Interviewer: The target is a pyridoxamine 5'-phosphate oxidase family protein from Fundidesulfovibrio: MMAYCPRTEAHMPIPDDMARLILTQGSGVLSTSADDVPHASLMSYAPEPDLTYIHMATPASTRKWANLGRNPRLALLVDDRCETREGTGPTSALTVGGTHVPVLDPQEKRRILDMLVARHPRLADFLSGEGMEVIRLKPSWMLHLSGPDRINFIDLQKK

The starting nanobody, numbered sequentially along its chain: EVQLQESGGGLVQAGGSLRLSCAASGSLSNYFYAGWYRQAPGKQREVVAVINGVGDGYYVDSVKGRFTISRDNAKNTVYLQMNSLKPEDTAVYYCNVRSADLKGTEEWGKGTLVTVSS

Co-folded model of the target and the binder:
């Protein structure tokens, strides 16, 4: 590894292996909660290329959306189990924790829905449905499990 | 199901402050998103600020740093503190609440006029 590399001001302190997992996988388990009652659901997602946000979408009439109105904290668990079923090595899993940031601008909402359709073309009809809301996860921490006992935690809000 | 009544509007000089209140006729405990919207003459209604169930406020860029949304569930009231007012802030301001139940109930107030003179 090089000791020094000049960088632009737009940077994220996310390790390359964590970023790669987010950027290469397309689905994960979303965890939400309200009143100490957890809820998990399988979600298709689309990350911003710089990982400042990870986007999902859901109808407004769902438990996950109701939970996010009461408690903006959420987590997304992503893994590569389909790749490891082909015998490529130990399973790697990444939990991305953070908060939901409401999307107020209608043009930004459409941009996000277009990103989701581009990454997941089979969702086009679903995402065009009435009452569709976008979830915008702002990561604040990540926990990476790679191999049987390798654990790496980062806090994206530490100075 | 609840009815909303805005108050606190009026005429104020640029640079001044106003506090808008939105009183609900019943409990807001099932309404986890609340917000303030505004409609200037000849323009479409636009979002100004929203607040979630844990009290986090979110703002459009044009008001960020000048406006603060808050809520008091014990009083069934949502507030908008407006500081450093500009003539561009002149509009009718509407309160909105949205339930987080599976019915998706949304309620709007009748609006309160804010006029900012230069």
């Amino acid at each position: 590894m090089m000791a020094y590399c000049p960088r632009t001001e737009a940077h994220m302190p996310i390790p390359d292996d964590m970023a790669r997992l987010i950027l290469t996988q397309g689905s994960g388990v979303l965890s939400t909660s309200a009143d100490d009652v957890p809820h998990a659901s399988l979600m298709s997602y689309a990350p911003e290329p710089d990982l400042t946000y990870i986007h999902m979408a859901t109808p407004a009439s769902t438990r996950k959306w109701a939970n996010l109105g009461r408690n903006p904290r959420l987590a997304l668990l992503v893994d590569d189990r389909c790749e490891t079923r082909e015998g490529t090595g130990p399973t790697s899993a990444l939990t991305v924790g953070g908060t939901h940031v409401p999307v107020l601008d209608p043009q930004e909402k459409r941009r996000i829905l277009d990103m989701l359709v581009a990454r997941h073309p089979r969702l086009a009809d679903f995402l065009s449905g009435e009452g569709m809301e976008v979830i915008r996860l702002k990561p604040s921490w990540m926990l990476h499990l790679s191999g049987p006992d390798r654990i790496n935690f980062i806090d994206l809000q530490k100075k | 199901e609840v009815q909303l009544q805005e108050s606190g509007g009026g005429l104020v000089q640029a640079g001044g402050s106003l506090r808008l209140s939105c009183a609900a006729s019943g409990s807001l405990s099932n309404y986890f998103y609340a917000g303030w919207y505004r409609q200037a003459p000849g323009k479409q209604r636009e979002v100004v600020a929203v607040i979630n169930g844990v009290g986090d406020g979110y703002y459009v860029d044009s008001v960020k740093g000048r406006f603060t949304i808050s809520r008091d569930n014990a009083k069934n009231t949502v507030y908008l503190q407006m500081n450093s007012l500009k003539p561009e802030d002149t509009a009718v301001y509407y309160c909105n609440v949205r339930s987080a139940d599976l019915k998706g109930t949304e309620e709007w107030g009748k609006g309160t006029l804010v006029t900012v003179s230069s």

Designer: Every structure and binding outcome here is a computed prediction, not a laboratory measurement.

Interviewer: The binder's Asn52, in CDR2, grazes target Gly69 and Pro72. Is Asn52Glu expected to raise or lower affinity?

Designer: It is expected to lower it. The model cannot place this design confidently, so it offers no contacts to explain the loss.

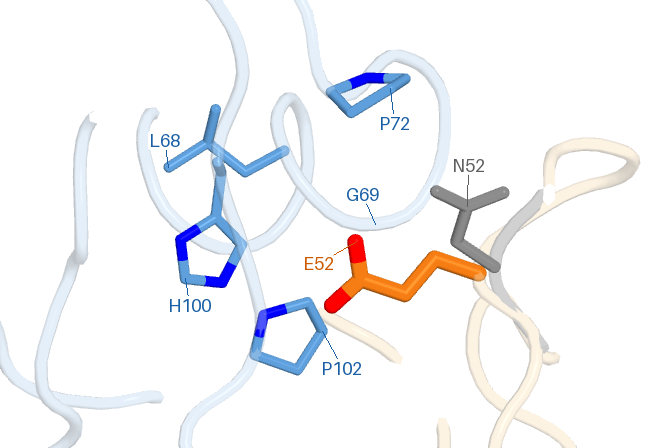
Asn52Glu overlaid on the parent pose near target Gly69 and Pro72, with the old side chain gray, the new one orange and target residues blue. Only one of the repeated predictions is pictured each time, with dashes for its possible hydrogen bonds; a bond that most other predictions lack is treated as absent in the text.

Interviewer: Tyr58, also in CDR2, rests against target Val101 and Pro102. How should Tyr58Ser rank against the parent sequence?

Designer: Below it in predicted binding, with no reliable pose. Serine is probably too small and polar to cover that hydrophobic patch.

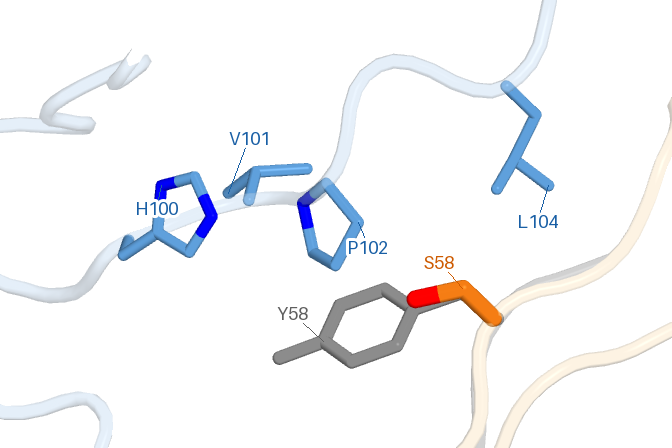
Tyr58Ser overlaid on the parent pose near target Val101 and Pro102.

Interviewer: Ala34, in CDR1, makes no lasting contact with the target. Does Ala34Leu bind more tightly or more loosely?

Designer: More tightly, the model predicts, and it joins the parent sequence. Leucine makes no lasting contact either, so any benefit may come from packing within the nanobody.

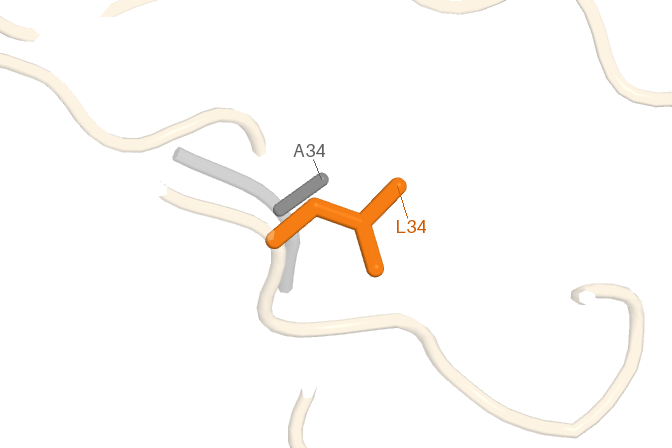
Ala34Leu, with no target residue near enough to draw.

Interviewer: Back at binder Asn52, lightly touching target Gly69 and Pro72, tell me plainly whether Asn52Asp helps or harms.

Designer: It harms predicted binding badly, leaving no trustworthy pose. Aspartate has nearly asparagine's shape, so shape alone seems insufficient.

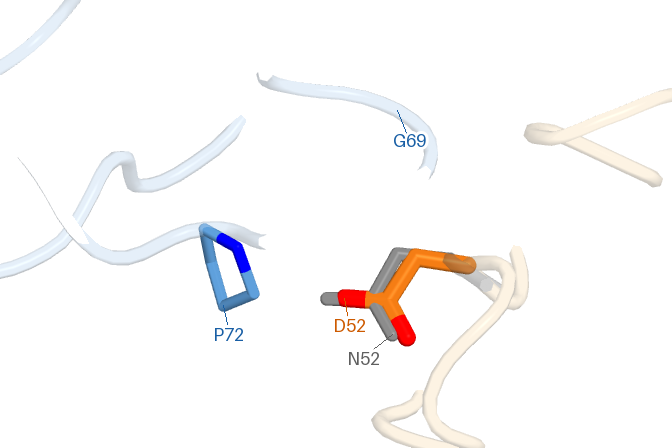
Asn52Asp overlaid on the parent pose beside target Gly69 and Pro72.

Interviewer: Ala100, in CDR3, lies against target Arg70. Will the target be bound less tightly after Ala100Val?

Designer: Yes, far less tightly in the prediction, and the pose becomes uncertain. A branched, nonpolar side chain may fit poorly beside that arginine.

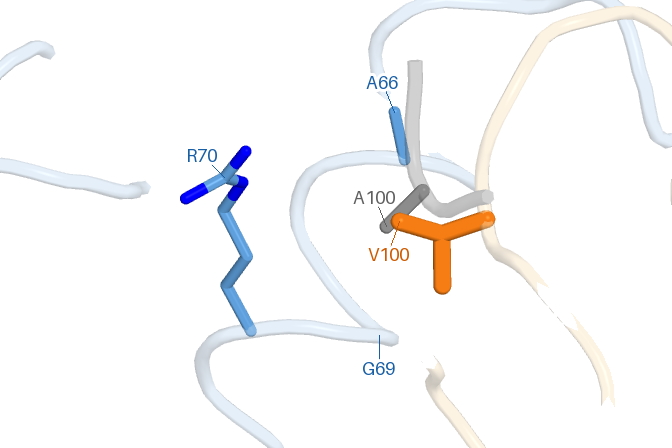
Ala100Val near target Ala66, Gly69 and Arg70.

Interviewer: Binder Tyr33, in CDR1, hydrogen-bonds to the backbone of target Trp65 and contacts Trp65 and Gly69, while binder Ala100 meets target Arg70. Are Tyr33Gln and Ala100Asp together expected to enhance or reduce affinity?

Designer: They are expected to enhance it, and both are kept. Gln33 only brushes Trp65, while Asp100 lies against Arg70 and forms salt bridges with it and target Arg63. Charge pairing is a plausible reason, but this design cannot separate the two substitutions.

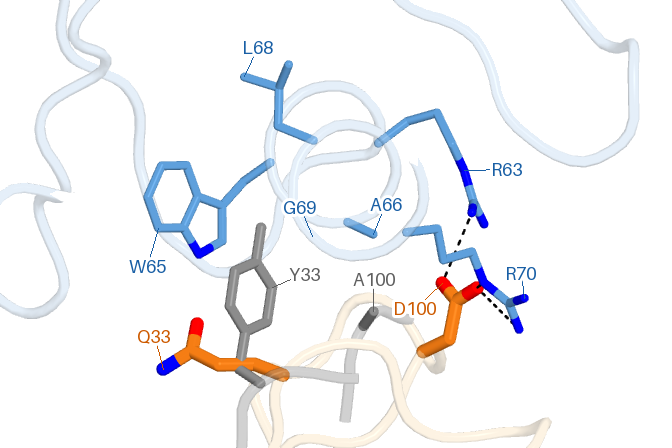
Tyr33Gln and Ala100Asp near target Arg63, Trp65, Gly69 and Arg70.

Interviewer: The binder's Leu102, in CDR3, leans on target Arg63. Where should Leu102Gly rank?

Designer: Above the parent sequence in predicted binding, so it is carried forward. Gly102 just skims target Ser61. Binder Gln33 gains a hydrogen bond to target Trp65, and binder Gly53 a backbone one to target Arg70, while binder Phe32 leaves target Gly69. Shedding bulk may let the loops settle differently.

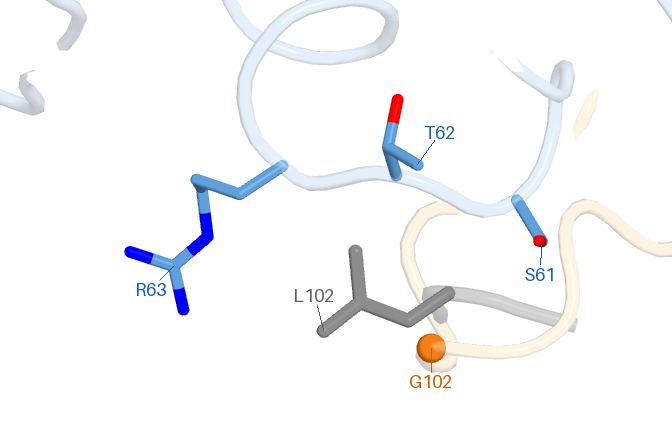
Leu102Gly near target Ser61, Thr62 and Arg63.

Interviewer: Phe32, in CDR1, sits against Trp65, Ala66 and Arg70 of a target helix. Is binding tighter or looser with Phe32Val?

Designer: It is predicted to be tighter, and valine stays. It keeps the Ala66 and Arg70 contacts but loses Trp65, and both newly gained hydrogen bonds disappear. The contacts don't explain the improvement, though a smaller side chain may fit the helix more easily.

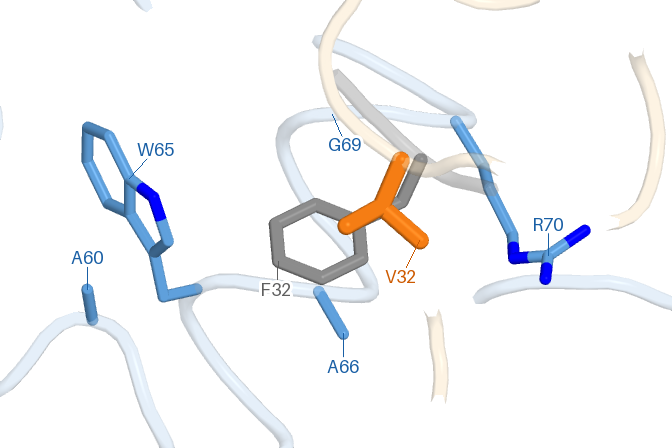
Phe32Val near target Trp65, Ala66 and Arg70.

Interviewer: Binder Asn52 still grazes target Gly69 and Pro72. Does Asn52Arg help or harm?

Designer: It does serious harm to predicted binding, with no dependable pose. Both charges fare poorly here, so the trouble seems to go beyond negative charge.

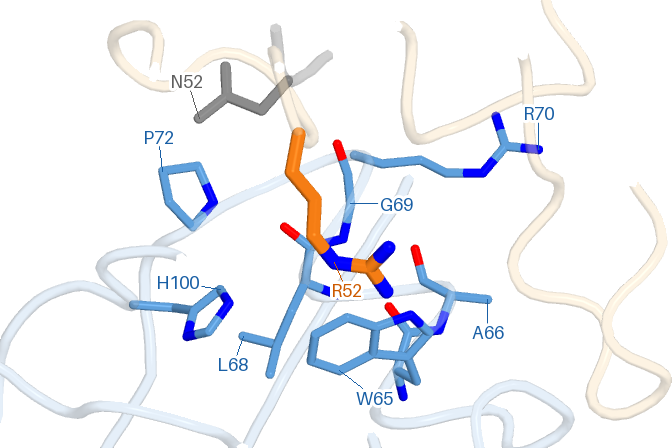
Asn52Arg overlaid on the parent pose near target Gly69, Arg70 and Pro72.

Interviewer: At that same light contact, will Asn52Ser, small and neutral, loosen binding?

Designer: Yes, greatly, according to the model, which again cannot settle on a pose. Asparagine's slight contacts don't account for this sensitivity. Its amide may help hold CDR2 in shape.

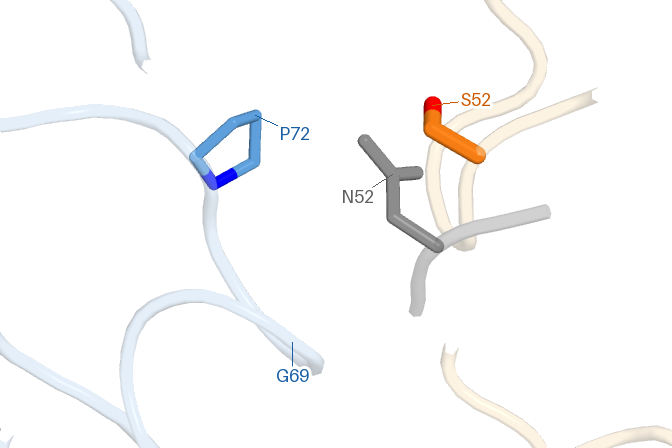
Asn52Ser beside target Gly69 and Pro72.

Interviewer: Gly104, in CDR3, brushes target Ala60 and Ser61. Is Gly104Asp expected to enhance or reduce affinity?

Designer: It is expected to reduce it sharply. Aspartate contacts Ala60 but sits near target Glu133, and the like charges probably repel. Binder Arg98 also loses its packing against target Ala60, as does binder Asp100 against target Arg70.

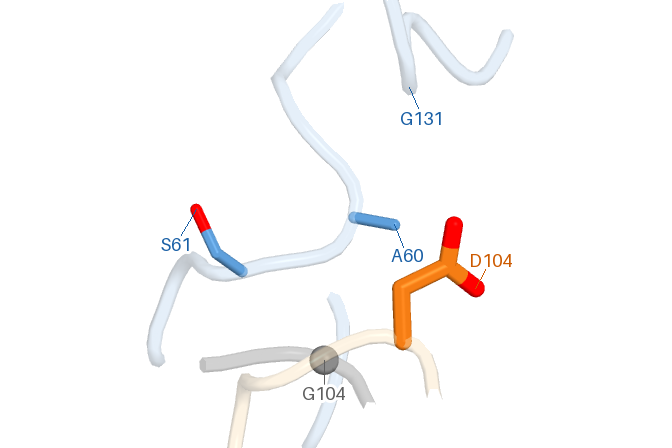
Gly104Asp near target Ala60, Ser61 and Gly131.

Interviewer: Binder Asp100 packs and forms a salt bridge with target Arg70, and binder Gly104 skims target Ala60 and Ser61. How should Asp100Ser with Gly104Glu rank?

Designer: Far below the parent sequence in predicted binding. Ser100 only grazes target Ala66, while Glu104 contacts Ala60 close to target Glu133. Binder Ser29 loses a backbone hydrogen bond to Arg70, and binder Arg98 leaves Ala60. The missing salt bridge, charge repulsion or both could be responsible.

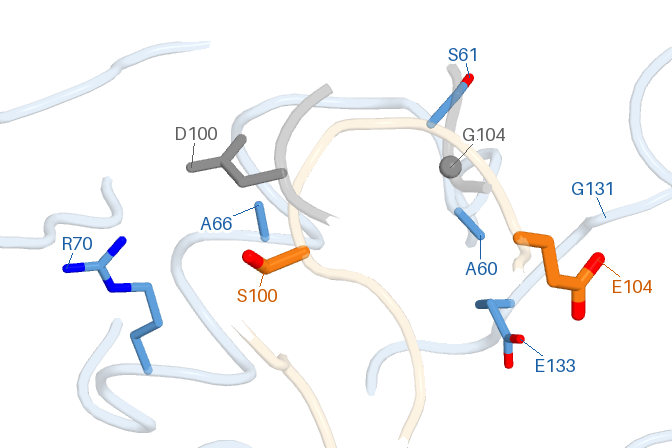
Asp100Ser and Gly104Glu near target Ala60, Ala66, Arg70 and Glu133.

Interviewer: Does Asp100Ser alone, replacing that partner of target Arg70, bind more tightly or more loosely?

Designer: Much more loosely, the model predicts. Serine contacts Arg70 and hydrogen-bonds to it, with a backbone hydrogen bond to target Arg63 too. Binder Val32 shifts from target Ala66 to Gly69, and the same Ser29 and Arg98 contacts go. Neutral hydrogen bonds apparently cannot replace the charge pair.

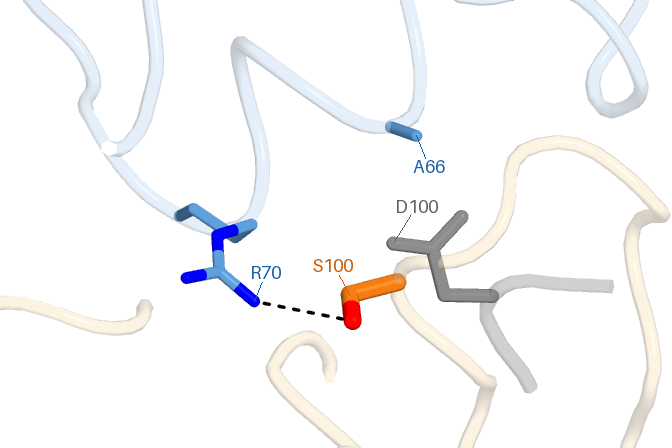
Asp100Ser near target Ala66 and Arg70.

Interviewer: Again starting from Asp100 paired with target Arg70, does Asp100Trp help or harm?

Designer: It harms predicted binding severely. Tryptophan lies against target Arg63 and Ala66 instead, and binder Val32 also loses Arg70. Added surface seems a poor trade for the salt bridge.

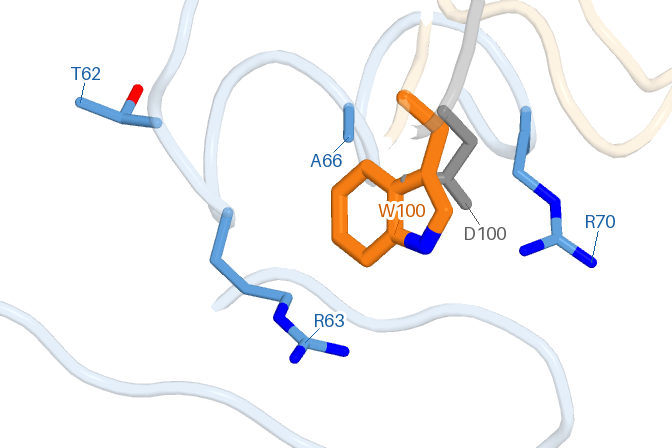
Asp100Trp near target Arg63, Ala66 and Arg70.

Interviewer: Will the target be held less tightly if Asp100Tyr replaces that aspartate beside its Arg70?

Designer: Yes, far less tightly in the model. Tyrosine contacts target Ala66 and Arg70, binder Val32 gains target Gly69, and binder Arg98 loses target Ala60. Touching Arg70 without balancing its charge appears insufficient.

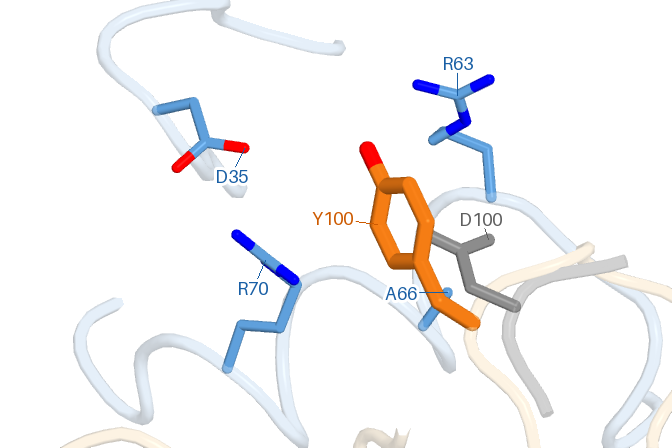
Asp100Tyr near target Arg63, Ala66 and Arg70.

Interviewer: Val54, in CDR2, rests on target Pro72. Is Val54Glu expected to raise or lower affinity?

Designer: It is expected to lower it greatly. Glutamate contacts target Asn71 and forms a salt bridge with target Arg73, and both it and binder Gly53 make backbone hydrogen bonds to target Arg70. But the Pro72 contact goes, as does binder Asp100's packing on Arg70. The new polar bonds probably don't repay that lost packing.

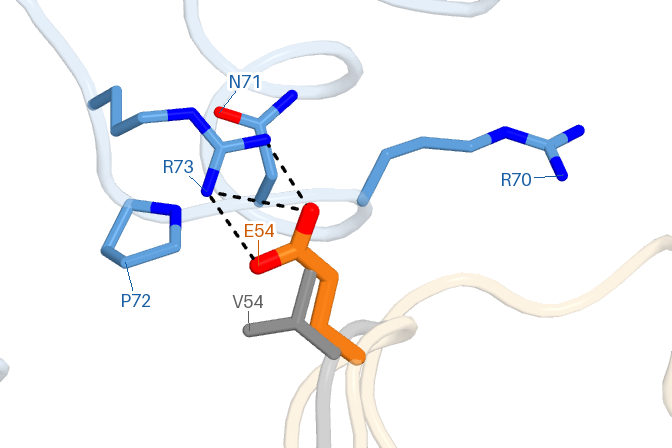
Val54Glu near target Arg70, Asn71, Pro72 and Arg73.

Interviewer: Which design is best overall?

Designer: The one combining Phe32Val, Tyr33Gln, Ala34Leu, Ala100Asp and Leu102Gly. Its predicted binding is far better than the start's, and its modelled interface is confident: EVQLQESGGGLVQAGGSLRLSCAASGSLSNYVQLGWYRQAPGKQREVVAVINGVGDGYYVDSVKGRFTISRDNAKNTVYLQMNSLKPEDTAVYYCNVRSDDGKGTEEWGKGTLVTVSS

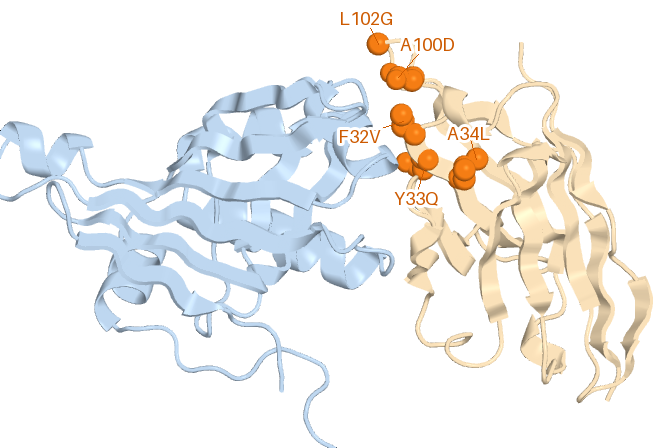
The final complex, with the target pale blue, the binder pale orange and substituted side chains as orange spheres.

Interviewer: What does this target want from a binder?

Designer: The predictions favor two charge pairs from CDR3: Asp100 with target Arg70, and Arg98 with target Glu133. They favor a compact hydrophobic residue at binder position 32 against target Ala66 and Arg70, with backbone hydrogen bonds from binder Ser29 to target Arg70 and binder Gly53 to target Gly69.

Nonpolar packing carries the rest. Binder Tyr58 covers target Val101 and Pro102, and binder Val54 meets target Pro72. The binder's Val47, Val50 and Val60 gather around target Leu104, although these, like Arg98, are untested by substitution.

Within the binder, the predictions also favor Leu34, Asn52 and glycines at 102 and 104. They argue against an acid at 104 near target Glu133, uncharged replacements for Asp100, and trading the packing at 54 or 58 for polar side chains.